Student: The target is Lectin A from Photorhabdus laumondii subsp. laumondii: MSDWSGSVPANAENGKSTGLILKQGDTISVVAHGWVKYGRDNVEWAAPDGPVPNNPQPSSIATLVAKIANKKFAIGNGVLHKTVPVDGELILLFNDVPGTFGDNSGEFQVEVIIESRYSPLK

The starting nanobody, numbered sequentially along its chain, is: QVQLQESGGGLVQPGGSLRLSCAASGFTFSNYDMSWVRQAPGEGREWVSDIDGGDGSPFYADSVKGRFTIARDNVKNTLYLLMDSLKSDDTAVYYCARSKIPGVASWYGDADHWGQGTQVTVSS

Backbone model:
């Protein structure tokens, strides 16, 4: 059973707020699927892992990311048992270039599980 | 190829201060988020601090907030950690780490490129 499930629109420049408040040391898992369209020519597609066909250079552009305390972390098609390094609300974002979100369409379906809550006393 | 070289560690008294440096080469430094990670004897690696490649926003583990300051110089390709009010708990090897992909930070423990580390010892 997920702690959150929902859709992340590709045109949401500020991402999708999940309402999940994370603390450093919490462990989460995320899975995602779906297709979005992005880019100027309407023919560019992305899965949560990024553009299809793949860009041959490493890039976080046009991928699904987590944003916590305004810091971005890779998600793609999913991450398992990741330990949260900063406190904040989990926001899910299609990581497009700023100012280019207006023509994007589609959404990813995402599920989040909080595996454990960790609150070190120090 | 990516190279990270830490320096500035040493022996200090409790309450003392140190400045660590990390010289970076082999990649476009300003495109990547950078972090400091430490490892105490017999323990796993502990994330300490992160700094954004874009706007330079710093982030800190609760254990070091208010005592440590992370900074970067994108002209000199150098990452810094200014450590104040040092405690015996801060004794560790400190590593400079780079995120795996430009534009995103590493999840705790996931950094892809590490330096050799520099020893910080806070004596009793």
């Amino acid at each position: 059973m997920s702690d959150w499930s929902g859709s992340v629109p590709a045109n949401a420049e500020n991402g999708k707020s999940t309402g999940l408040i994370l603390k450093q040391g919490d462990t989460i898992s995320v899975v995602a699927h779906g297709w979005v369209k992005y880019g100027r020519d309407n023919v560019e597609w992305a899965a949560p892992d990024g553009p299809v066909p793949n860009n041959p250079q490493p890039s976080s552009i046009a991928t699904l990311v987590a944003k916590i305390a305004n810091k971005k972390f890779a998600i793609g098609n999913g991450v398992l048992h990741k330990t949260v390094p900063v406190d904040g609300e989990l926001i899910l974002l299609f990581n497009d270039v700023p100012g280019t979100f207006g023509d994007n369409s589609g959404e990813f379906q995402v599920e989040v599980i909080i595996e454990s809550r960790y609150s070190p006393l120090k | 190829q990516v190279q990270l070289q830490e320096s500035g560690g040493g022996l200090v008294q409790p309450g003392g201060s140190l400045r660590l440096s990390c010289a970076a080469s082999g990649f476009t430094f300003s495109n990547y988020d950078m972090s400091w990670v430490r490892q105490a004897p017999g323990e796993g690696r502990e994330w300490v601090s992160d700094i954004d490649g874009g706007d330079g926003s710093p982030f800190y583990a609760d254990s070091v907030k208010g005592r440590f300051t992370i900074a970067r110089d994108n002209v000199k390709n150098t990452l810094y950690l200014l450590m104040d009010s040092l405690k015996s708990d801060d004794t560790a090897v400190y590593y400079c780490a780079r995120s795996k992909i430009p534009g995103v930070a590493s999840w705790y423990g996931d950094a892809d490129h590490w330096g050799q580390g520099t020893q910080v010892t806070v004596s009793s």

Tutor: Every structure and outcome here is a computed prediction, not a laboratory measurement.

Student: Is a design with Asp52Glu and Ile101Asp likely to gain or lose affinity?

Tutor: It is predicted to lose affinity. In CDR2, Glu52 keeps the salt bridge to target Lys71. In CDR3, Ile101 rests against target Ser59 and Ser60, whereas Asp101 only grazes that loop. Lost packing may matter, but the two mutations aren't separated.

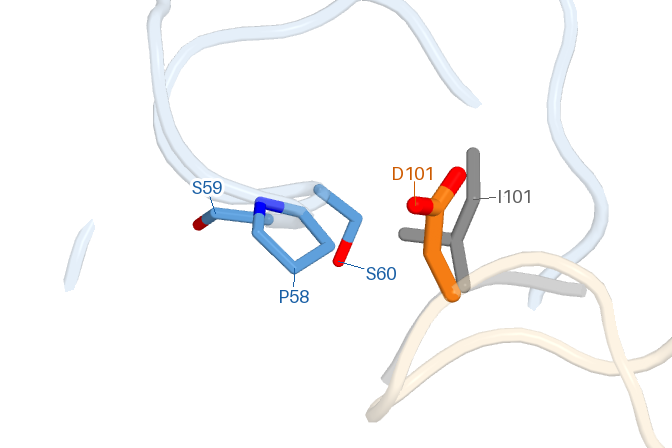
Ile101Asp beside target Pro58, Ser59 and Ser60, with the old side chain gray, the new one orange and target residues blue. The close-ups each come from a single predicted structure, whose polar contacts are dashed; some don't hold up in repeat predictions, and the text doesn't count them.

Student: How would you classify Phe59Tyr with Trp107Phe?

Tutor: As affinity-reducing, in the prediction. Binder Tyr59 keeps target Lys71 and Val86 but loses Ala69. Phe107 still lies against target Ile28, Phe73 and Lys82, but lacks the ring NH that lets tryptophan hydrogen-bond to the backbone of target Ala74. Either loss could contribute.

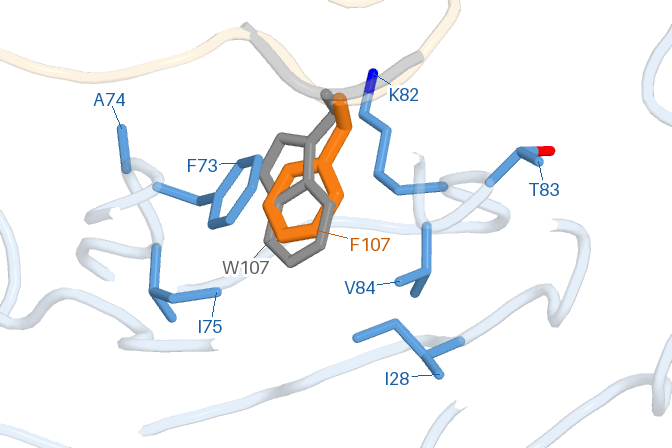
Trp107Phe among target Ile28, Phe73, Ala74, Ile75 and Lys82.

Student: Is Gly103Trp with Tyr108Val bad news for binding?

Tutor: Yes, predicted binding suffers. Trp103 adds bulk yet only skims target Ser60, while Val108 retains tyrosine's contacts with target Thr83 and Pro85. Elsewhere, binder Asp50 loses its salt bridge to target Lys71, which may be part of the cost.

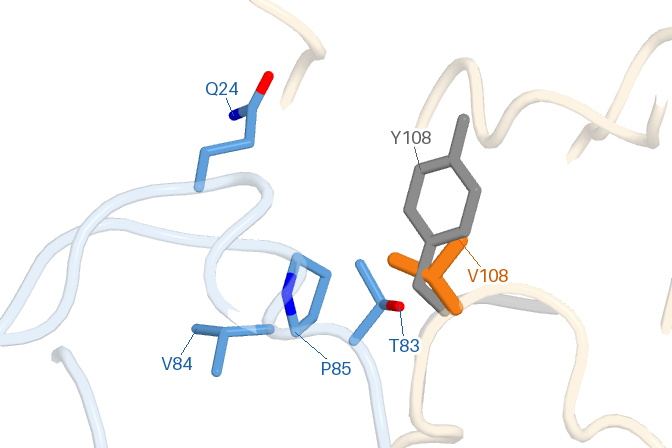
Tyr108Val with target Gln24, Thr83, Val84 and Pro85.

Student: What verdict would you give Asp33Trp, Val104Trp and Ala105Ile?

Tutor: Very unfavourable; predicted binding falls sharply, and no reliable pose emerges. In the current lead, binder Asp33 pairs with target Lys71, Val104 and Ala105 lie against target Phe73, and Ala105 bonds backbone to backbone with target Lys72. Removing a charge while crowding that strand plausibly spoils the fit.

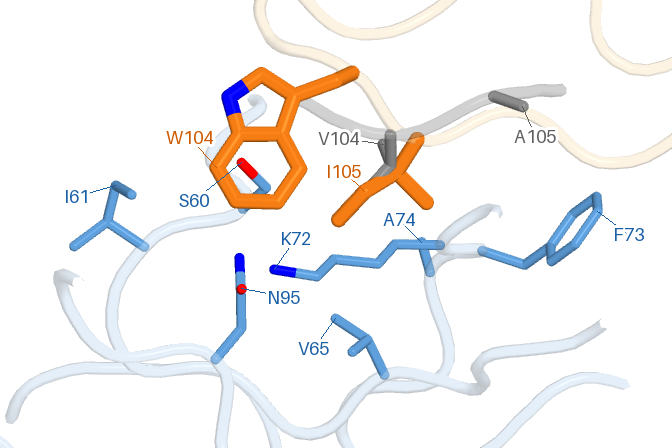
Ala105Ile and Val104Trp near target Ser60, Lys72, Phe73 and Ala74.

Student: Can Asp50Trp, Asp52Tyr and Val104Phe be regarded as beneficial?

Tutor: No, together they are predicted to be inconsequential. The pose shifts, and target Lys71 loses its salt bridges to binder positions 33, 50 and 52, finding binder Asp55 and Ser57 instead. The new rings all pack: Trp50 on target Pro85 and Leu121, Tyr52 on target Lys71 and Phe73, and Phe104 on a target patch including Val65 and Phe73. These gains seem to offset the losses.

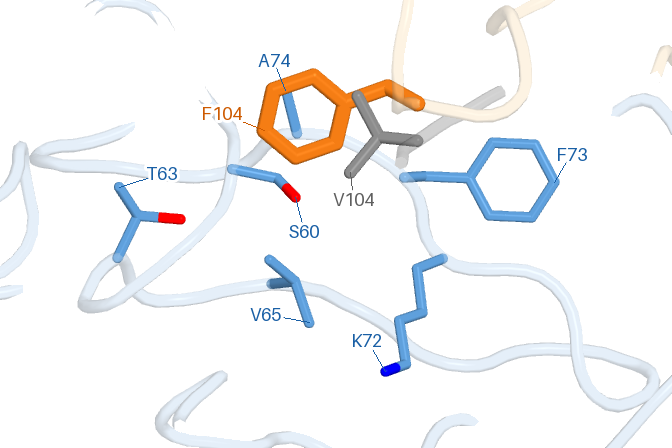
Val104Phe with target Ser60, Val65, Phe73 and Ala74.

Student: Does a design with Ser30Lys, Pro58Ala and Tyr108Pro outperform the current lead?

Tutor: No, they are expected to bind alike. Binder positions 30 and 58 have no stable target contact before or after. Pro108 still touches target Thr83 and Pro85, but proline has no backbone NH, and the hydrogen bond to Thr83 disappears. That bond appears dispensable in this combination.

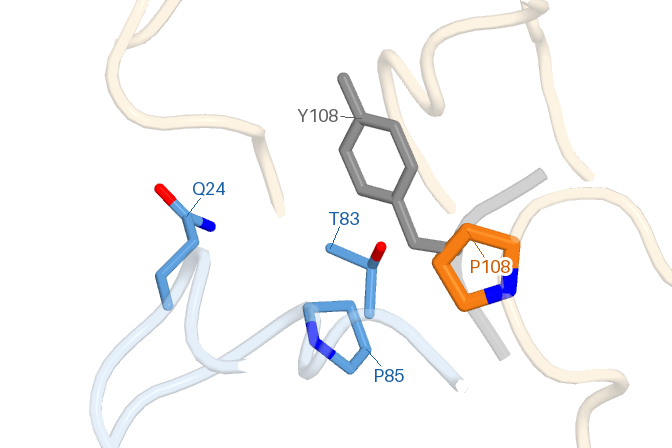
Tyr108Pro beside target Gln24, Thr83 and Pro85.

Student: Is Asp50Glu with Pro102Tyr likely to gain or lose affinity?

Tutor: It is predicted to lose a great deal, and its placement becomes uncertain. Binder Asp50 normally pairs with target Lys71, while Pro102 sits against target Pro58 and bonds through its backbone to target Ser60. A longer acid or the loss of proline's rigidity could upset this geometry.

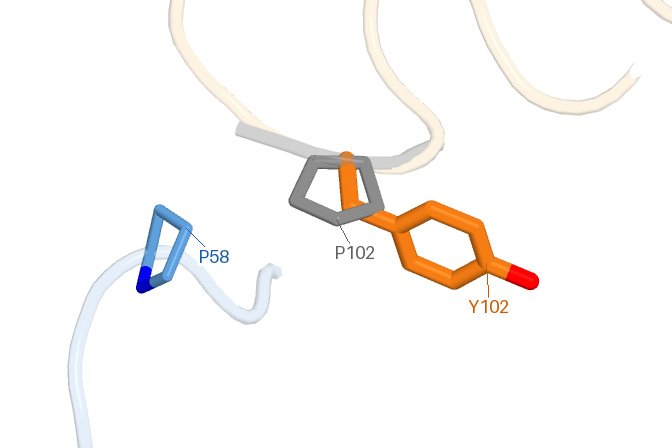
Pro102Tyr next to target Pro58.

Student: How would you classify Phe59Gly with Gly103Glu?

Tutor: Affinity-reducing, as modelled, with no dependable pose to inspect. Glycine removes the binder ring that covers target Ala69, Lys71 and Val86. Glu103 adds a charged side chain where glycine just brushes target Ser60 and Lys72. Either could be responsible.

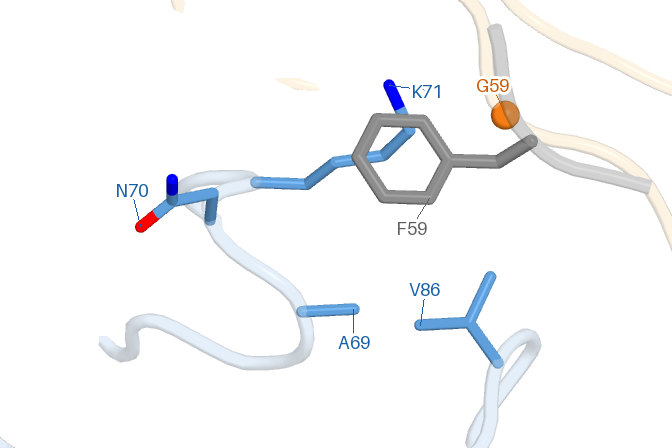
Phe59Gly with target Ala69, Asn70, Lys71 and Val86.

Student: Is Ile101Asp with Asp110Glu bad news?

Tutor: No, mildly good news: predicted binding rises slightly, and this design replaces the start as the current lead. Asp101 gives up packing on target Ser60 but hydrogen-bonds to the backbone of target Ser59, which isoleucine's side chain cannot do. Glu110 preserves the salt bridge to target Lys82. Ile101Asp makes no such bond alongside Asp52Glu, so its value may depend on context.

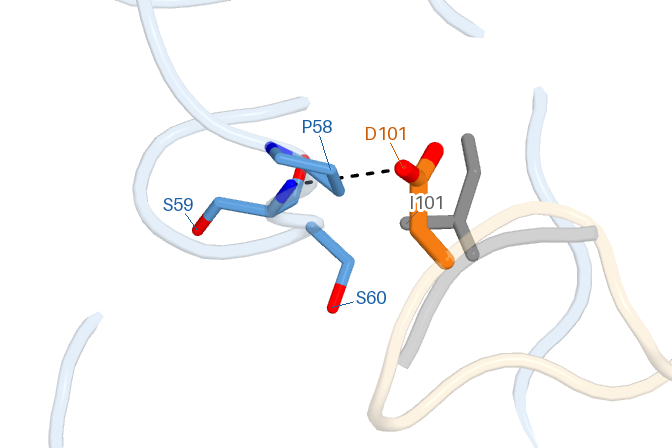
Ile101Asp beside target Pro58, Ser59 and Ser60.

Student: What is your verdict on Gly109Asp?

Tutor: Neutral; computed binding is flat, and the mutation isn't kept. Neither glycine nor aspartate at this CDR3 position holds a steady contact, so the added charge has no target partner here.

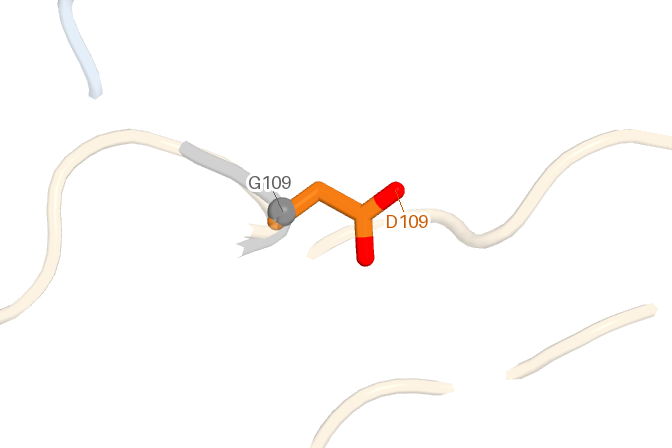
Gly109Asp, with no target residue near enough to draw.

Student: Can Ala105Phe, Trp107Val and Tyr108Leu count as beneficial?

Tutor: No, they are predicted to be severely detrimental, leaving no trustworthy pose. In the current lead, Trp107 spans target Ile28, Ala66, Phe73, Lys82 and Val84, flanked by backbone bonds from Ala105 and Tyr108. Valine probably cannot fill tryptophan's place, and Phe105 may crowd the target strand, though their effects can't be separated.

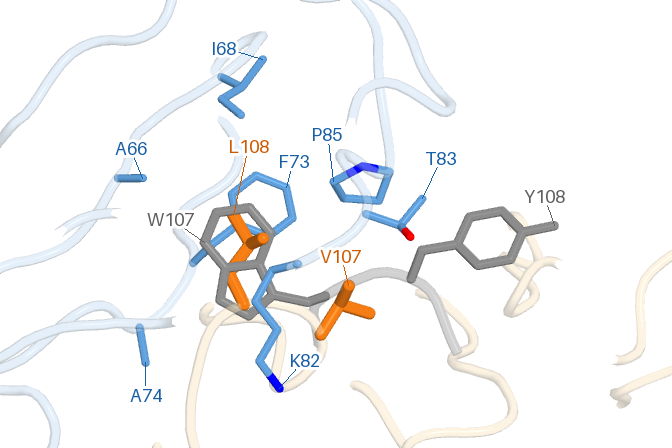
Trp107Val and Tyr108Leu among target Ala66, Phe73, Lys82, Thr83 and Pro85.

Student: Does Gly103Leu with Tyr108Val outperform the current lead?

Tutor: No, it underperforms in the prediction. Leu103 gains packing on target Ser59 and Ile61, and Val108 keeps target Thr83 and Pro85. However, target Lys71 loses its salt bridges to binder Asp33 and Asp50, and its contact with binder Phe59. The new packing apparently doesn't compensate.

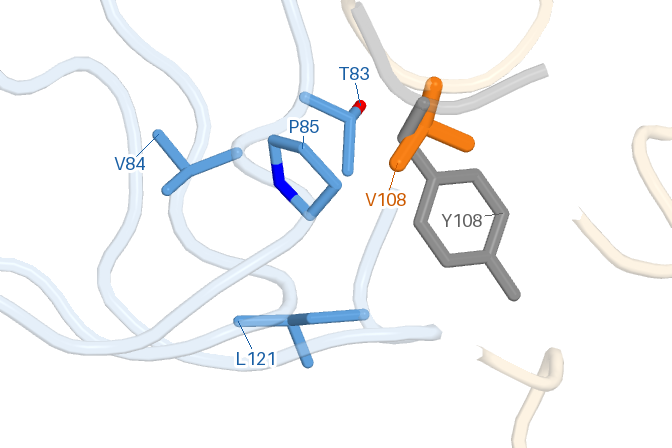
Tyr108Val with target Thr83, Val84, Pro85 and Leu121.

Student: Are Asp52Ser, Ser57Lys and Ser106Ala likely to raise or lower affinity?

Tutor: They are predicted to raise it slightly, and all three join the current lead. Binder Ser52 replaces a salt bridge to target Lys71 with a hydrogen bond, suggesting that a neutral polar group suffices there. Binder Lys57 only grazes target Ala69, and Ala106, like serine, hardly meets target Phe73 and Pro85. These contacts don't clearly explain the gain.

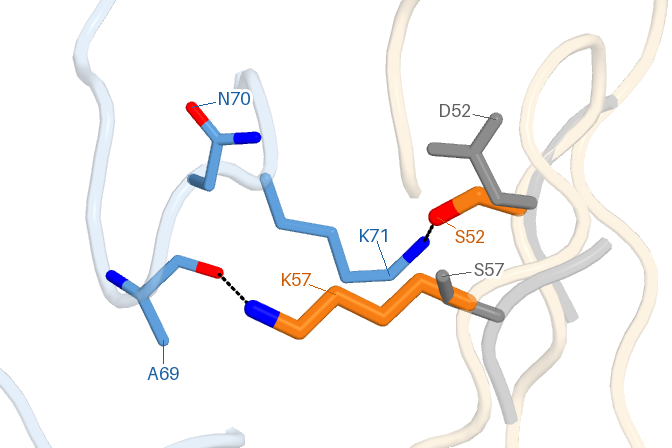
Asp52Ser and Ser57Lys near target Ala69, Asn70 and Lys71.

Student: How would you classify Phe59Trp?

Tutor: Neutral for predicted affinity, so phenylalanine stays. The larger ring trades packing on target Lys71 and Val86 for contact with target Gln24 and a hydrogen bond to the backbone of target Pro85. Binder Ser52 and Pro102 meanwhile lose hydrogen bonds, so the exchange seems to even out.

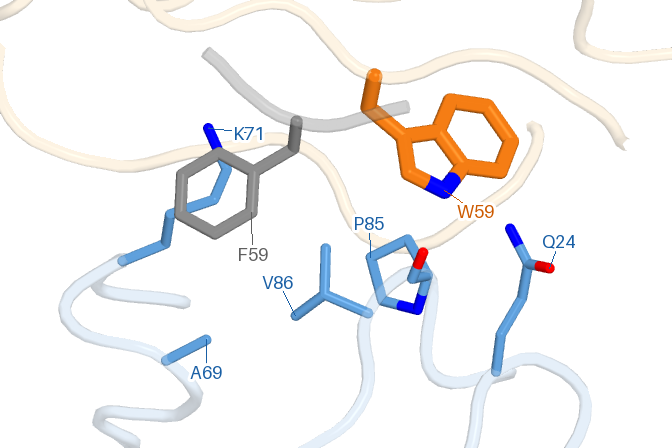
Phe59Trp among target Gln24, Lys71, Pro85 and Val86.

Student: Is Ser30Lys alone bad news for binding?

Tutor: No, predicted binding edges up, and the current lead takes on Lys30. This CDR1 position makes no lasting target contact with either side chain, so the contacts leave the small gain unexplained.

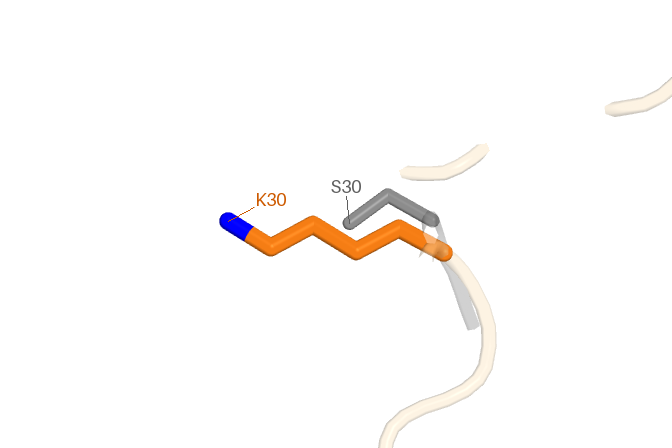
Ser30Lys, with no target residue within drawing range.

Student: What verdict would you give Tyr108Val alone?

Tutor: Unfavourable; modelled binding goes down. Val108 keeps the backbone bond to target Thr83 and touches target Pro85. Farther off, binder Asp62 and Pro102 lose hydrogen bonds to target Gln24 and Ser60 respectively, and binder Phe59 leaves target Ala69. The cost belongs to this mutation, perhaps through a change in how the binder sits.

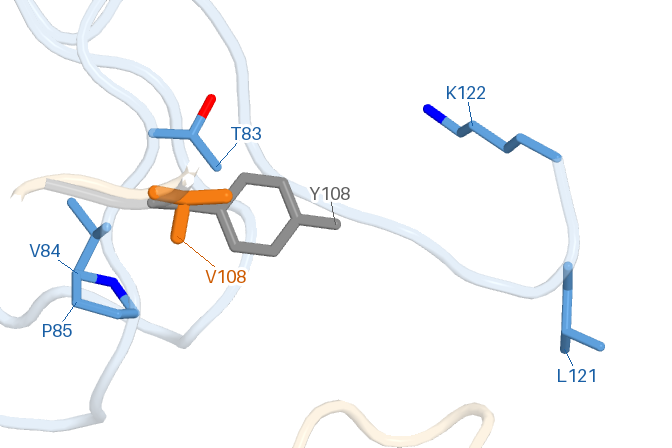
Tyr108Val beside target Thr83, Pro85, Leu121 and Lys122.

Student: Can Ser99Ala with Tyr108Val be regarded as beneficial?

Tutor: No, the pair is predicted to be detrimental. Binder position 99 has no steady target contact either way. Val108 again holds target Thr83 and Pro85, while binder Phe59 and Asp62 lose the same contacts as before. Ala99 appears to offer no rescue.

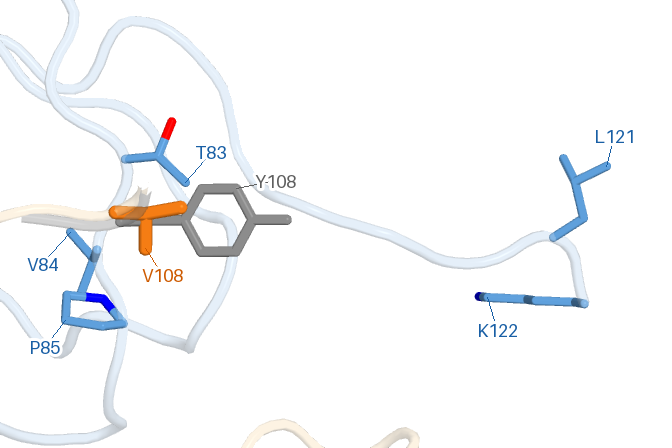
Tyr108Val with target Thr83, Val84, Pro85 and Leu121.

Student: Does Tyr108Val with Gly109Asp outperform the current lead?

Tutor: Yes, it is predicted to bind better and becomes the current lead. Val108 still touches target Thr83 but gives up its backbone bond. Asp109, where glycine has no steady contact, now hydrogen-bonds to both the backbone and side chain of Thr83 and packs against target Lys82. Valine alone hurts, and aspartate alone is neutral in an earlier lead, so they seem to cooperate, perhaps by letting the loop turn the acid toward the target.

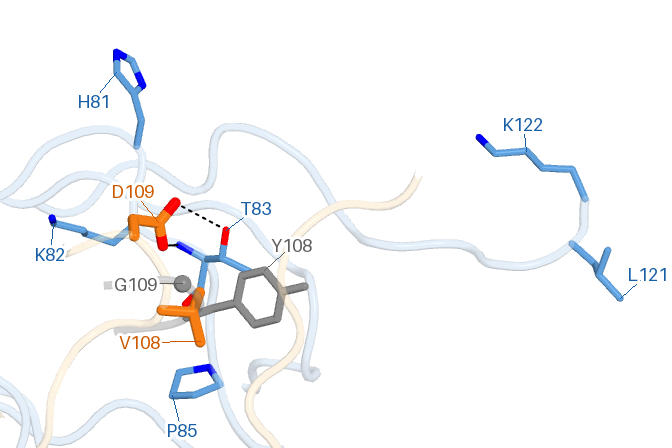
Tyr108Val and Gly109Asp near target His81, Lys82, Thr83 and Pro85.

Student: Which design is best overall?

Tutor: That one, carrying Ser30Lys, Asp52Ser, Ser57Lys, Ile101Asp, Ser106Ala, Tyr108Val, Gly109Asp and Asp110Glu. It has a confidently modelled interface and is predicted to bind far better than the start: QVQLQESGGGLVQPGGSLRLSCAASGFTFKNYDMSWVRQAPGEGREWVSDISGGDGKPFYADSVKGRFTIARDNVKNTLYLLMDSLKSDDTAVYYCARSKDPGVAAWVDEADHWGQGTQVTVSS

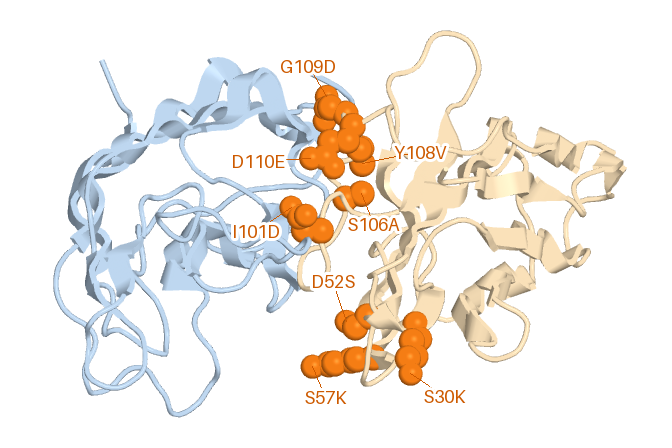
The whole final complex, with the target pale blue, the binder pale orange and side chains that differ from the start as orange spheres.

Student: What does this target want from a binder?

Tutor: The predictions favour surrounding target Lys71 with acids at binder positions 33 and 50, a hydrogen-bonding group at 52 and an aromatic ring at 59. An aromatic-rich alternative at 50, 52 and 104 only breaks even. Nearby, framework Trp47 covers target Pro85 and Val86.

In CDR3, they favour Asp101 and Pro102 against the target loop from Pro58 to Ser60, compact Val104 and Ala105 along target Lys72 and Phe73, and Trp107 for its broad packing and its bond to target Ala74. At target Lys82 and Thr83, they favour Val108 and Asp109 as a pair.

They disfavour Val108 without Asp109, and designs that strip partners from target Lys71 without replacing them. Designs that shrink Trp107, enlarge Gly103 or Ala105, replace Pro102 or remove the ring of binder Phe59 also fare poorly, although each of those changes comes with other mutations that may share the blame.